Interviewer: The target is a bacterial FeoA-like domain-containing protein, with this sequence: MKRLSEIKIGKTVVIHSFEKDEIFIKLMEMGCIPGEKVKVEQIAPLGDPISISVSGYNLSLRINEAEKILVEEI

The starting binder is a nanobody: EVQLVESGGGVVQPGGSLRLSCAASGFTLSDYAMYWYRQAAGIERELIATITRSGVPVYVDSVKGRFTISRDNSENTMYLQMNSLRAEDTGLYYCARLDFSNGPSHYWGQGTLVTVSS

Co-folded model of the target and the binder:
């Protein structure tokens, strides 16, 4: 099982779980919910932040947020 | 028209149980992730549980093992079974559907009051 921070541009994955309670509440309210598909759309030139599409919109995550999201590859 | 109506709140003793309902209309409930929030006096609303579109429940630690979220798609209704209630569970309980088309926004119900006191 990989972290969202490890997924390459253009890949679609499914959210499985989170590592820390406090950040997962914020992420879930932003549409990052277990079972939702996520596509990595862009990665900034310095590798941080990343832009994903999730729940029908684009969301920018810091890499330290993305590393807390555990995903399953399709 | 999207509407959410909560019910089932009341006064219970510590250790007691309540079952809250969230009746949805104007949309198919299983097409969305659905959320339960609570708000105690002087505190912002806090997320406590989510049921995903596929029916998978997710809980915050403070309610895990005591609360169970579920849904009945034939009645277009979501439930929150609350067991082993504590005084800190007192508050106004809301169900919500989140829309993300212009960033996160909520459709809220009016809330149902839960009071846990001896």

Where do they meet?

Designer: All structures and outcomes here are computed, not measured. Numbering is sequential along each chain, not an antibody scheme. The site spans target helix residues D21, I25 and M28 to M30, loop residues G31, I33, P34 and S55, and strand residues G35, E36, V54 and Y57. The binder's CDR2 covers target M28, I33 and P34, CDR3 reaches target Y57, and CDR1 and the framework hydrogen-bond to the helix.

Interviewer: What does P104V do in the binder's CDR3?

Designer: The proline rests against target Y57. With valine, predicted affinity falls, and the start remains the running best. No reliable binding pose emerges, perhaps because the loop needs proline's rigidity.

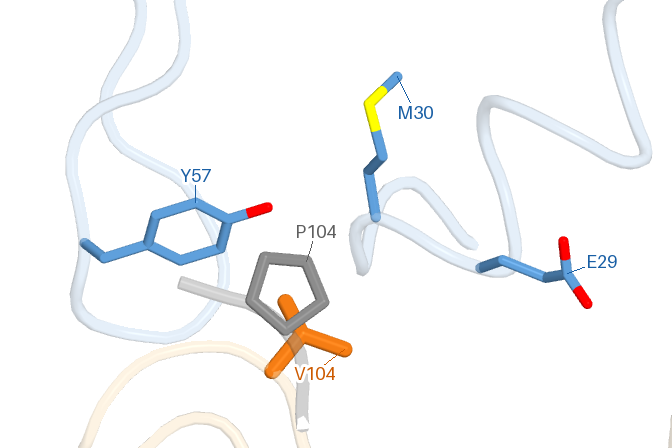
P104V near target E29, M30 and Y57, with the old side chain gray, the new one orange and target residues blue. These views use one predicted model apiece and draw its polar contacts as dashes; some don't hold up in repeat predictions, and the text doesn't count them.

Interviewer: And A33I+T50V?

Designer: Binder A33 in CDR1 grazes target I33, and T50 in CDR2 touches target M28. The pair is predicted to improve binding and becomes the running best. The new isoleucine meets target G31 and I33, V50 contacts target I33, and several surrounding contacts rearrange. Better burial of this hydrophobic patch may explain it, but neither substitution can be credited alone.

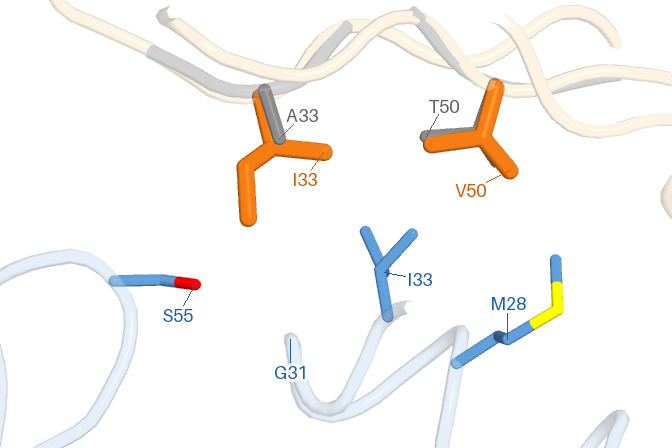
A33I+T50V, with the old binder laid onto the new pose, near target M28, G31, I33 and S55.

Interviewer: What about T52S?

Designer: This CDR2 threonine lies against target I33. Predicted affinity rises sharply, and serine is carried forward. It contacts target I33, G35 and E36, while binder Y35 and R53 gain backbone hydrogen bonds with target G31 and E36, respectively. Removing a methyl group probably lets the loop settle closer to the target strand.

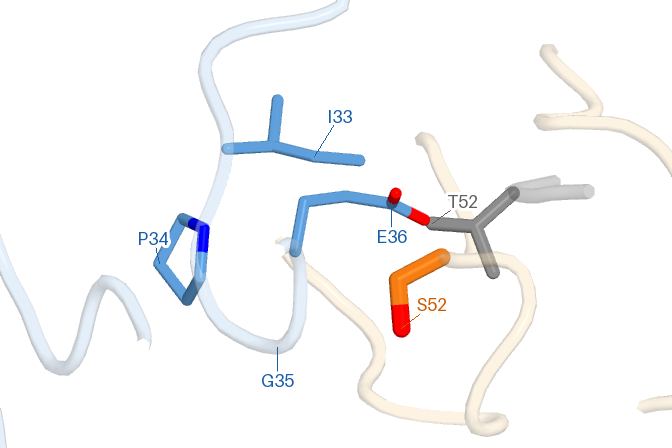
T52S beside target I33, P34, G35 and E36.

Interviewer: How does S54T fare?

Designer: S54, also in CDR2, hydrogen-bonds to the backbone of target G35. Threonine is predicted to be deleterious, so serine stays. That bond disappears, although binder R53 gains one to target S55. The added methyl may turn the hydroxyl away from its partner.

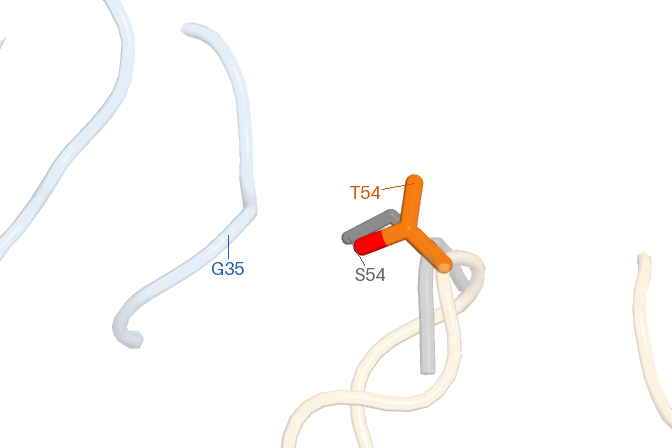
S54T beside target G35.

Interviewer: And V58W?

Designer: This CDR2 valine touches target M28 and P34. The substitution is predicted to be advantageous and joins the running best. Tryptophan keeps both contacts, reaches target I25 and hydrogen-bonds to target D21. Its broad ring and NH donor seem to suit a hydrophobic surface with an acidic edge.

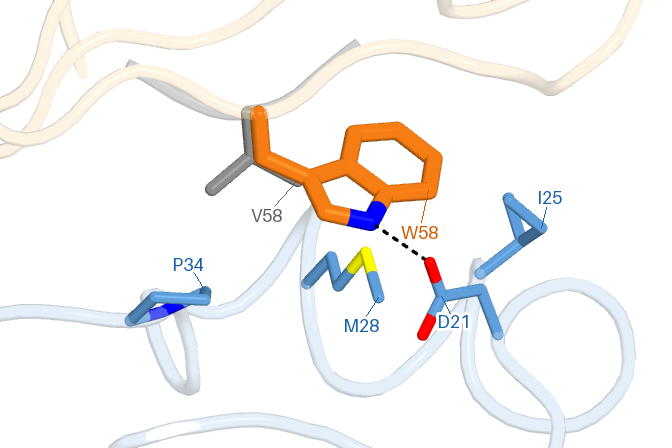
V58W among target D21, I25, M28 and P34.

Interviewer: What happens with V50K?

Designer: Binder V50 sits against target I33. Predicted affinity falls steeply, so lysine is dropped. The variant cannot be placed with confidence, plausibly because a long, charged side chain is costly to bury in a tight hydrophobic space.

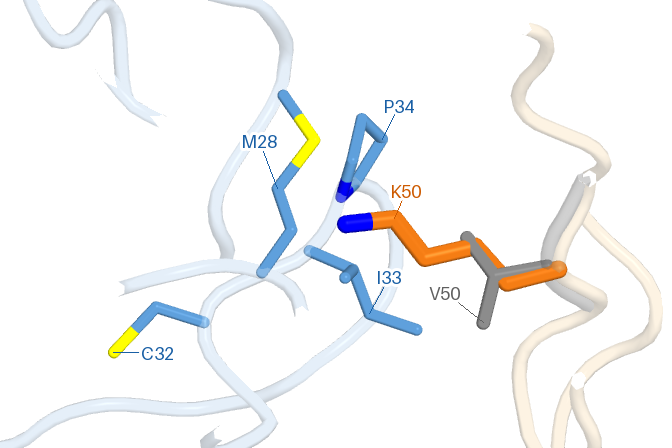
V50K, laid onto the earlier design's pose, near target M28, C32, I33 and P34.

Interviewer: And S52W+H106K?

Designer: Binder S52 contacts target I33, G35 and E36, while H106 in CDR3 touches target E29. Together the substitutions are predicted to be severely damaging, and neither is kept. There is no dependable pose. Tryptophan may crowd the target strand, but this variant cannot separate the two effects.

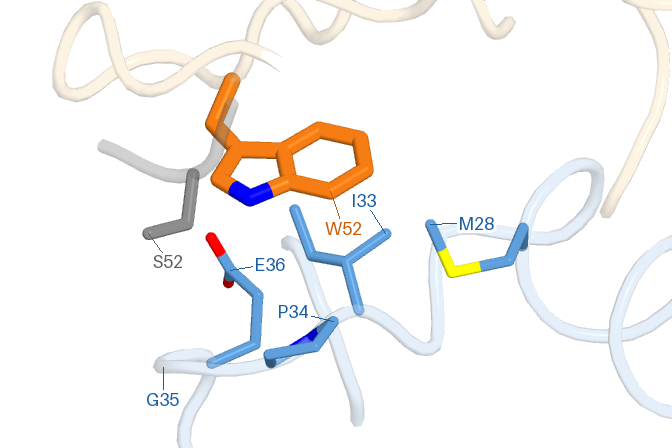
S52W near target M28, I33, P34, G35 and E36.

Interviewer: What does F100Y do?

Designer: F100 in CDR3 leans on target S55 and Y57. The change is predicted to be neutral, so phenylalanine stays. Tyrosine preserves the packing and adds a hydrogen bond to target S55, which may only repay the cost of taking its hydroxyl out of water.

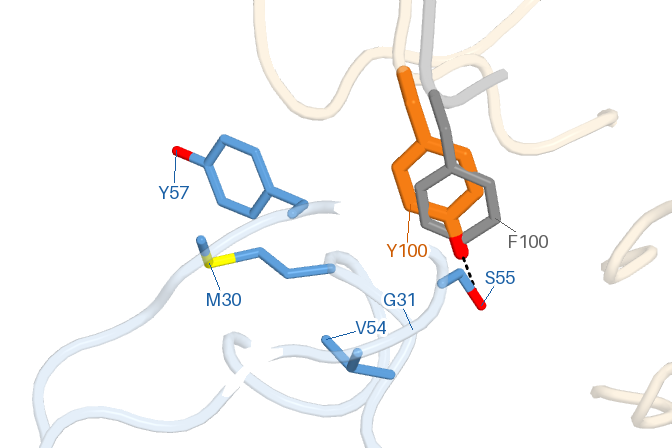
F100Y near target M30, G31, V54, S55 and Y57.

Interviewer: What about V50T, which restores the starting residue?

Designer: The valine contacts target I33. Threonine is predicted to be beneficial and enters the running best. It touches the same residue, while binder L47 regains target I25 and binder Y35 loses its bond to target G31. These contacts don't clearly explain the gain. The result hints that A33I drove the earlier paired improvement, though the surroundings have since changed.

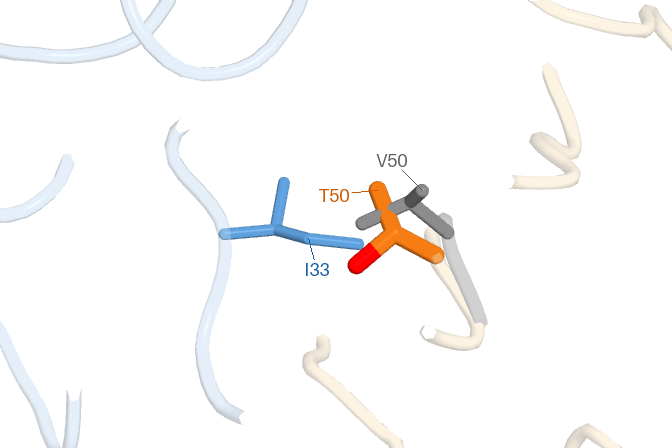
V50T beside target I33.

Interviewer: How does Y35R fare?

Designer: Y35 in CDR1 packs against target M28 and E29 and hydrogen-bonds to their backbones. Arginine is predicted to impair binding greatly and is not kept. The hydrogen bonds survive, but packing against target M28 goes, as do contacts made by binder L47 and H106. A flexible, charged chain probably fits this spot poorly, even beside an acidic residue.

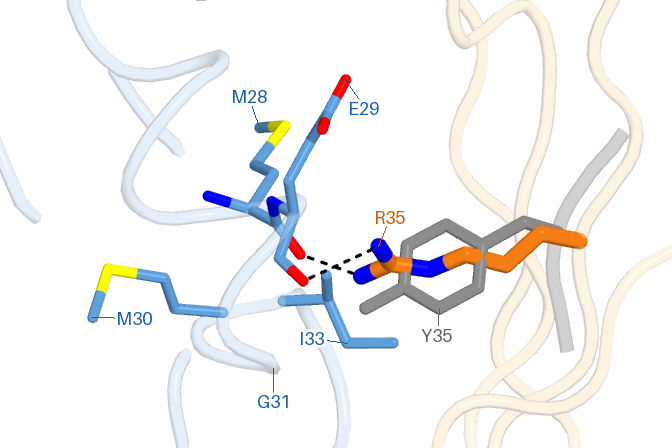
Y35R near target M28, E29, M30, G31 and I33.

Interviewer: And Y35H?

Designer: This replaces the same tyrosine on target M28 and E29. Predicted affinity holds roughly steady, and tyrosine stays. Histidine keeps the bond to target M28 and the packing on E29, while binder L47 and L98 pick up contacts. It also loses packing against target M28, so that loss alone cannot explain arginine's result. An aromatic ring may be what matters.

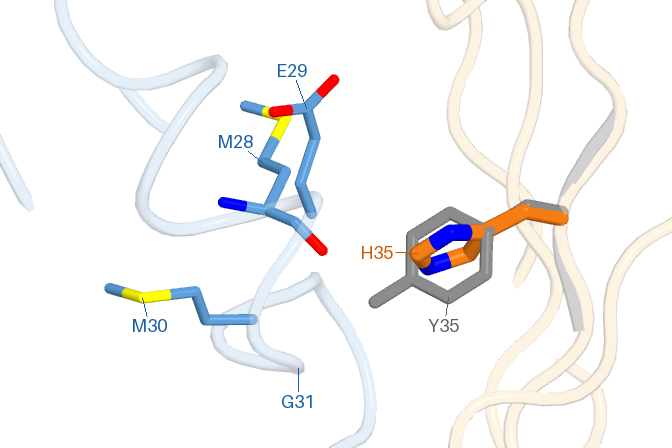
Y35H near target M28, E29, M30 and G31.

Interviewer: What about Y59N?

Designer: Y59 in CDR2 only brushes target D21. Asparagine is predicted to be tolerated, leaving the running best unchanged. It makes no lasting target contact, suggesting that the ring contributes little.

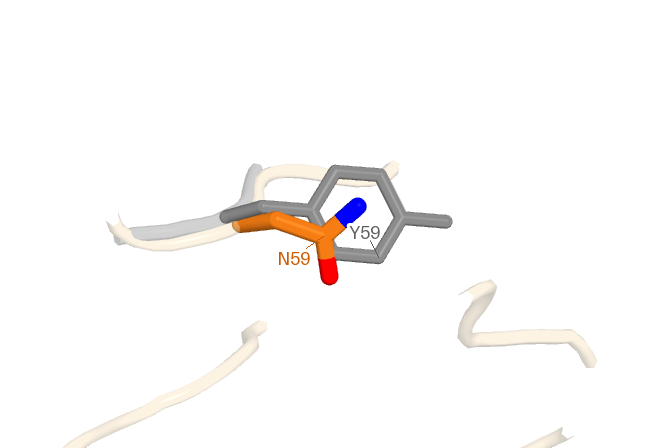
Y59N, with no target residue close enough to draw.

Interviewer: What does L98F do?

Designer: L98 in CDR3 skims target E29, M30 and G31. Predicted affinity is about the same, so leucine remains. Phenylalanine packs against target M30, G31, S55 and Y57, but binder R53 and F100 lose their contacts with target S55. The gains and losses may cancel.

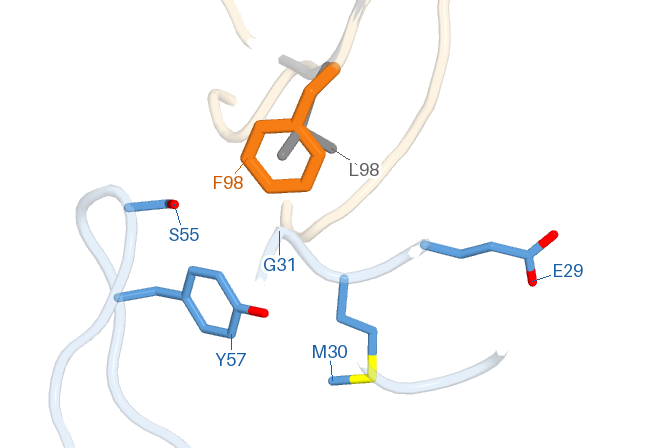
L98F among target E29, M30, G31, S55 and Y57.

Interviewer: And I51L?

Designer: This CDR2 isoleucine scarcely reaches target I33. The swap is predicted to be neutral and is not adopted. Leucine's contact is equally faint, so the target probably has little to distinguish them by.

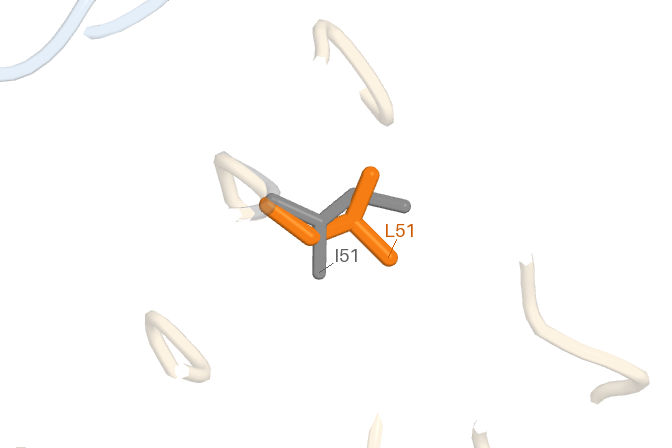
I51L, with no target residue near enough to show.

Interviewer: How does S52Y fare?

Designer: Binder S52 nestles against target I33, G35 and E36. With tyrosine, predicted affinity falls sharply, so serine stays. No convincing pose remains. Since serine also outranks threonine, the likely reason is lack of room, which could account for S52W+H106K too.

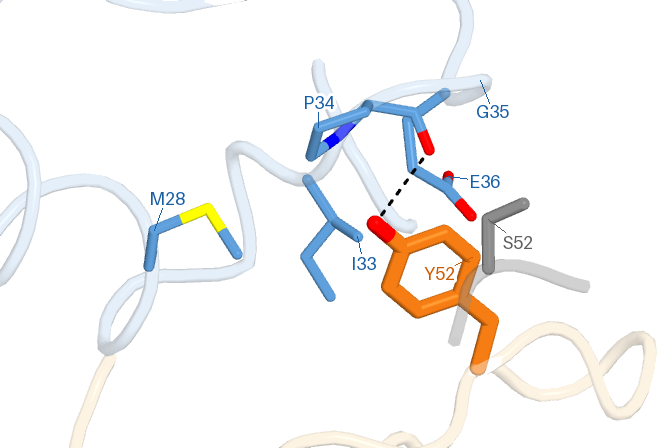
S52Y near target M28, I33, P34, G35 and E36.

Interviewer: And Y59H?

Designer: Binder Y59 has just its glancing contact with target D21. Histidine leaves predicted affinity essentially unchanged, and tyrosine is retained. The contact stays marginal, again suggesting a peripheral position.

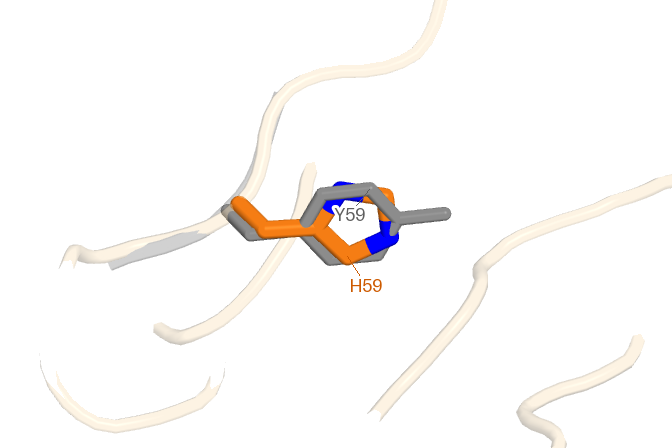
Y59H, with no target residue within drawing range.

Interviewer: What happens with T50M?

Designer: Binder T50 rests on target I33. Methionine is predicted to be strongly deleterious, so threonine stays. The longer chain touches target M28 as well as I33, but binder Y35 loses its packing against target M28. Like lysine, methionine may be too long for the space, so an added contact need not mean a better fit.

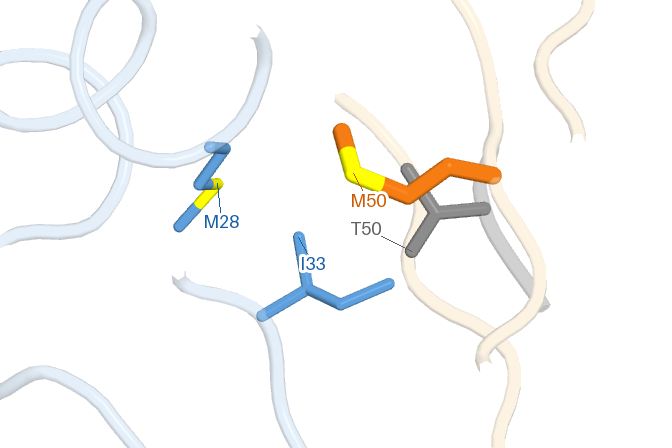
T50M beside target M28 and I33.

Interviewer: What about R53N?

Designer: R53 in CDR2 packs against target E36, forming a salt bridge and a backbone hydrogen bond with it, and also hydrogen-bonds to target S55. Asparagine is predicted to impair binding, so arginine remains. The packing and backbone bond persist, but the salt bridge and the bond to target S55 vanish. Arginine's charge and reach probably both help.

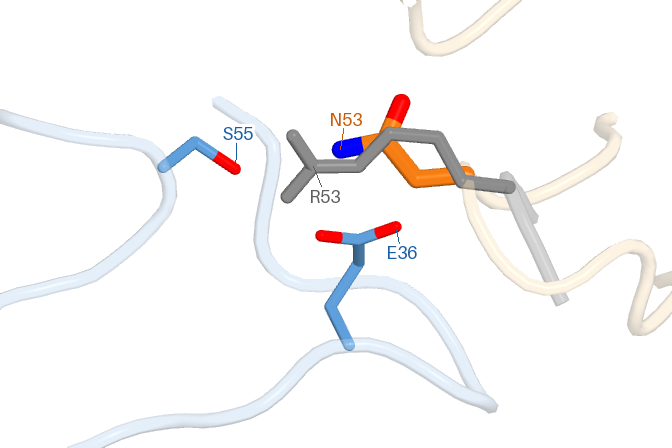
R53N beside target E36 and S55.

Interviewer: Which variant ranks highest overall?

Designer: The one carrying A33I+T52S+V58W, with predicted affinity far above the start and a confidently modelled interface. Its sequence is: EVQLVESGGGVVQPGGSLRLSCAASGFTLSDYIMYWYRQAAGIERELIATISRSGVPWYVDSVKGRFTISRDNSENTMYLQMNSLRAEDTGLYYCARLDFSNGPSHYWGQGTLVTVSS

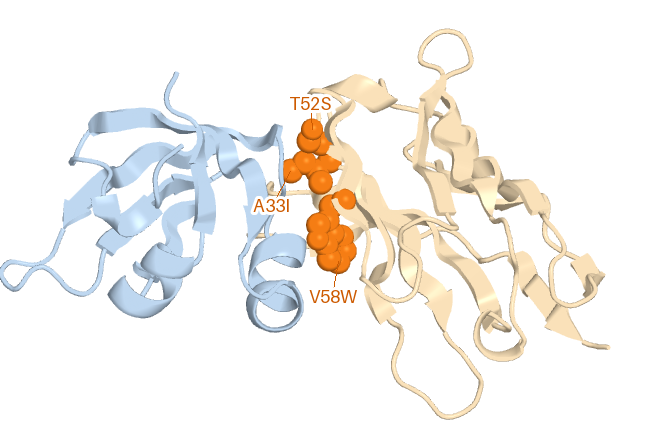
The whole final complex, with the target pale blue, the binder pale orange and side chains that differ from the start as orange spheres.

Interviewer: So what does this target want from a binder?

Designer: The predictions favor a closely fitting CDR2: threonine at 50, a small serine at 52, arginine at 53 to pair with target E36, serine at 54 for the backbone of target G35, and tryptophan at 58 to span target D21, I25, M28 and P34. In CDR1 they favor tyrosine or histidine at 35 against the target helix, and probably isoleucine at 33. In CDR3 they favor proline at 104 and accept phenylalanine or tyrosine at 100, both positions facing target Y57. Binder Y37 hydrogen-bonds to target E29, though no variant tests it.

Binder positions 51, 59 and 98 tolerate the substitutions tried, without gain. Above all, the predictions argue against long side chains at binder position 50, bulky rings at 52 and arginine at 35.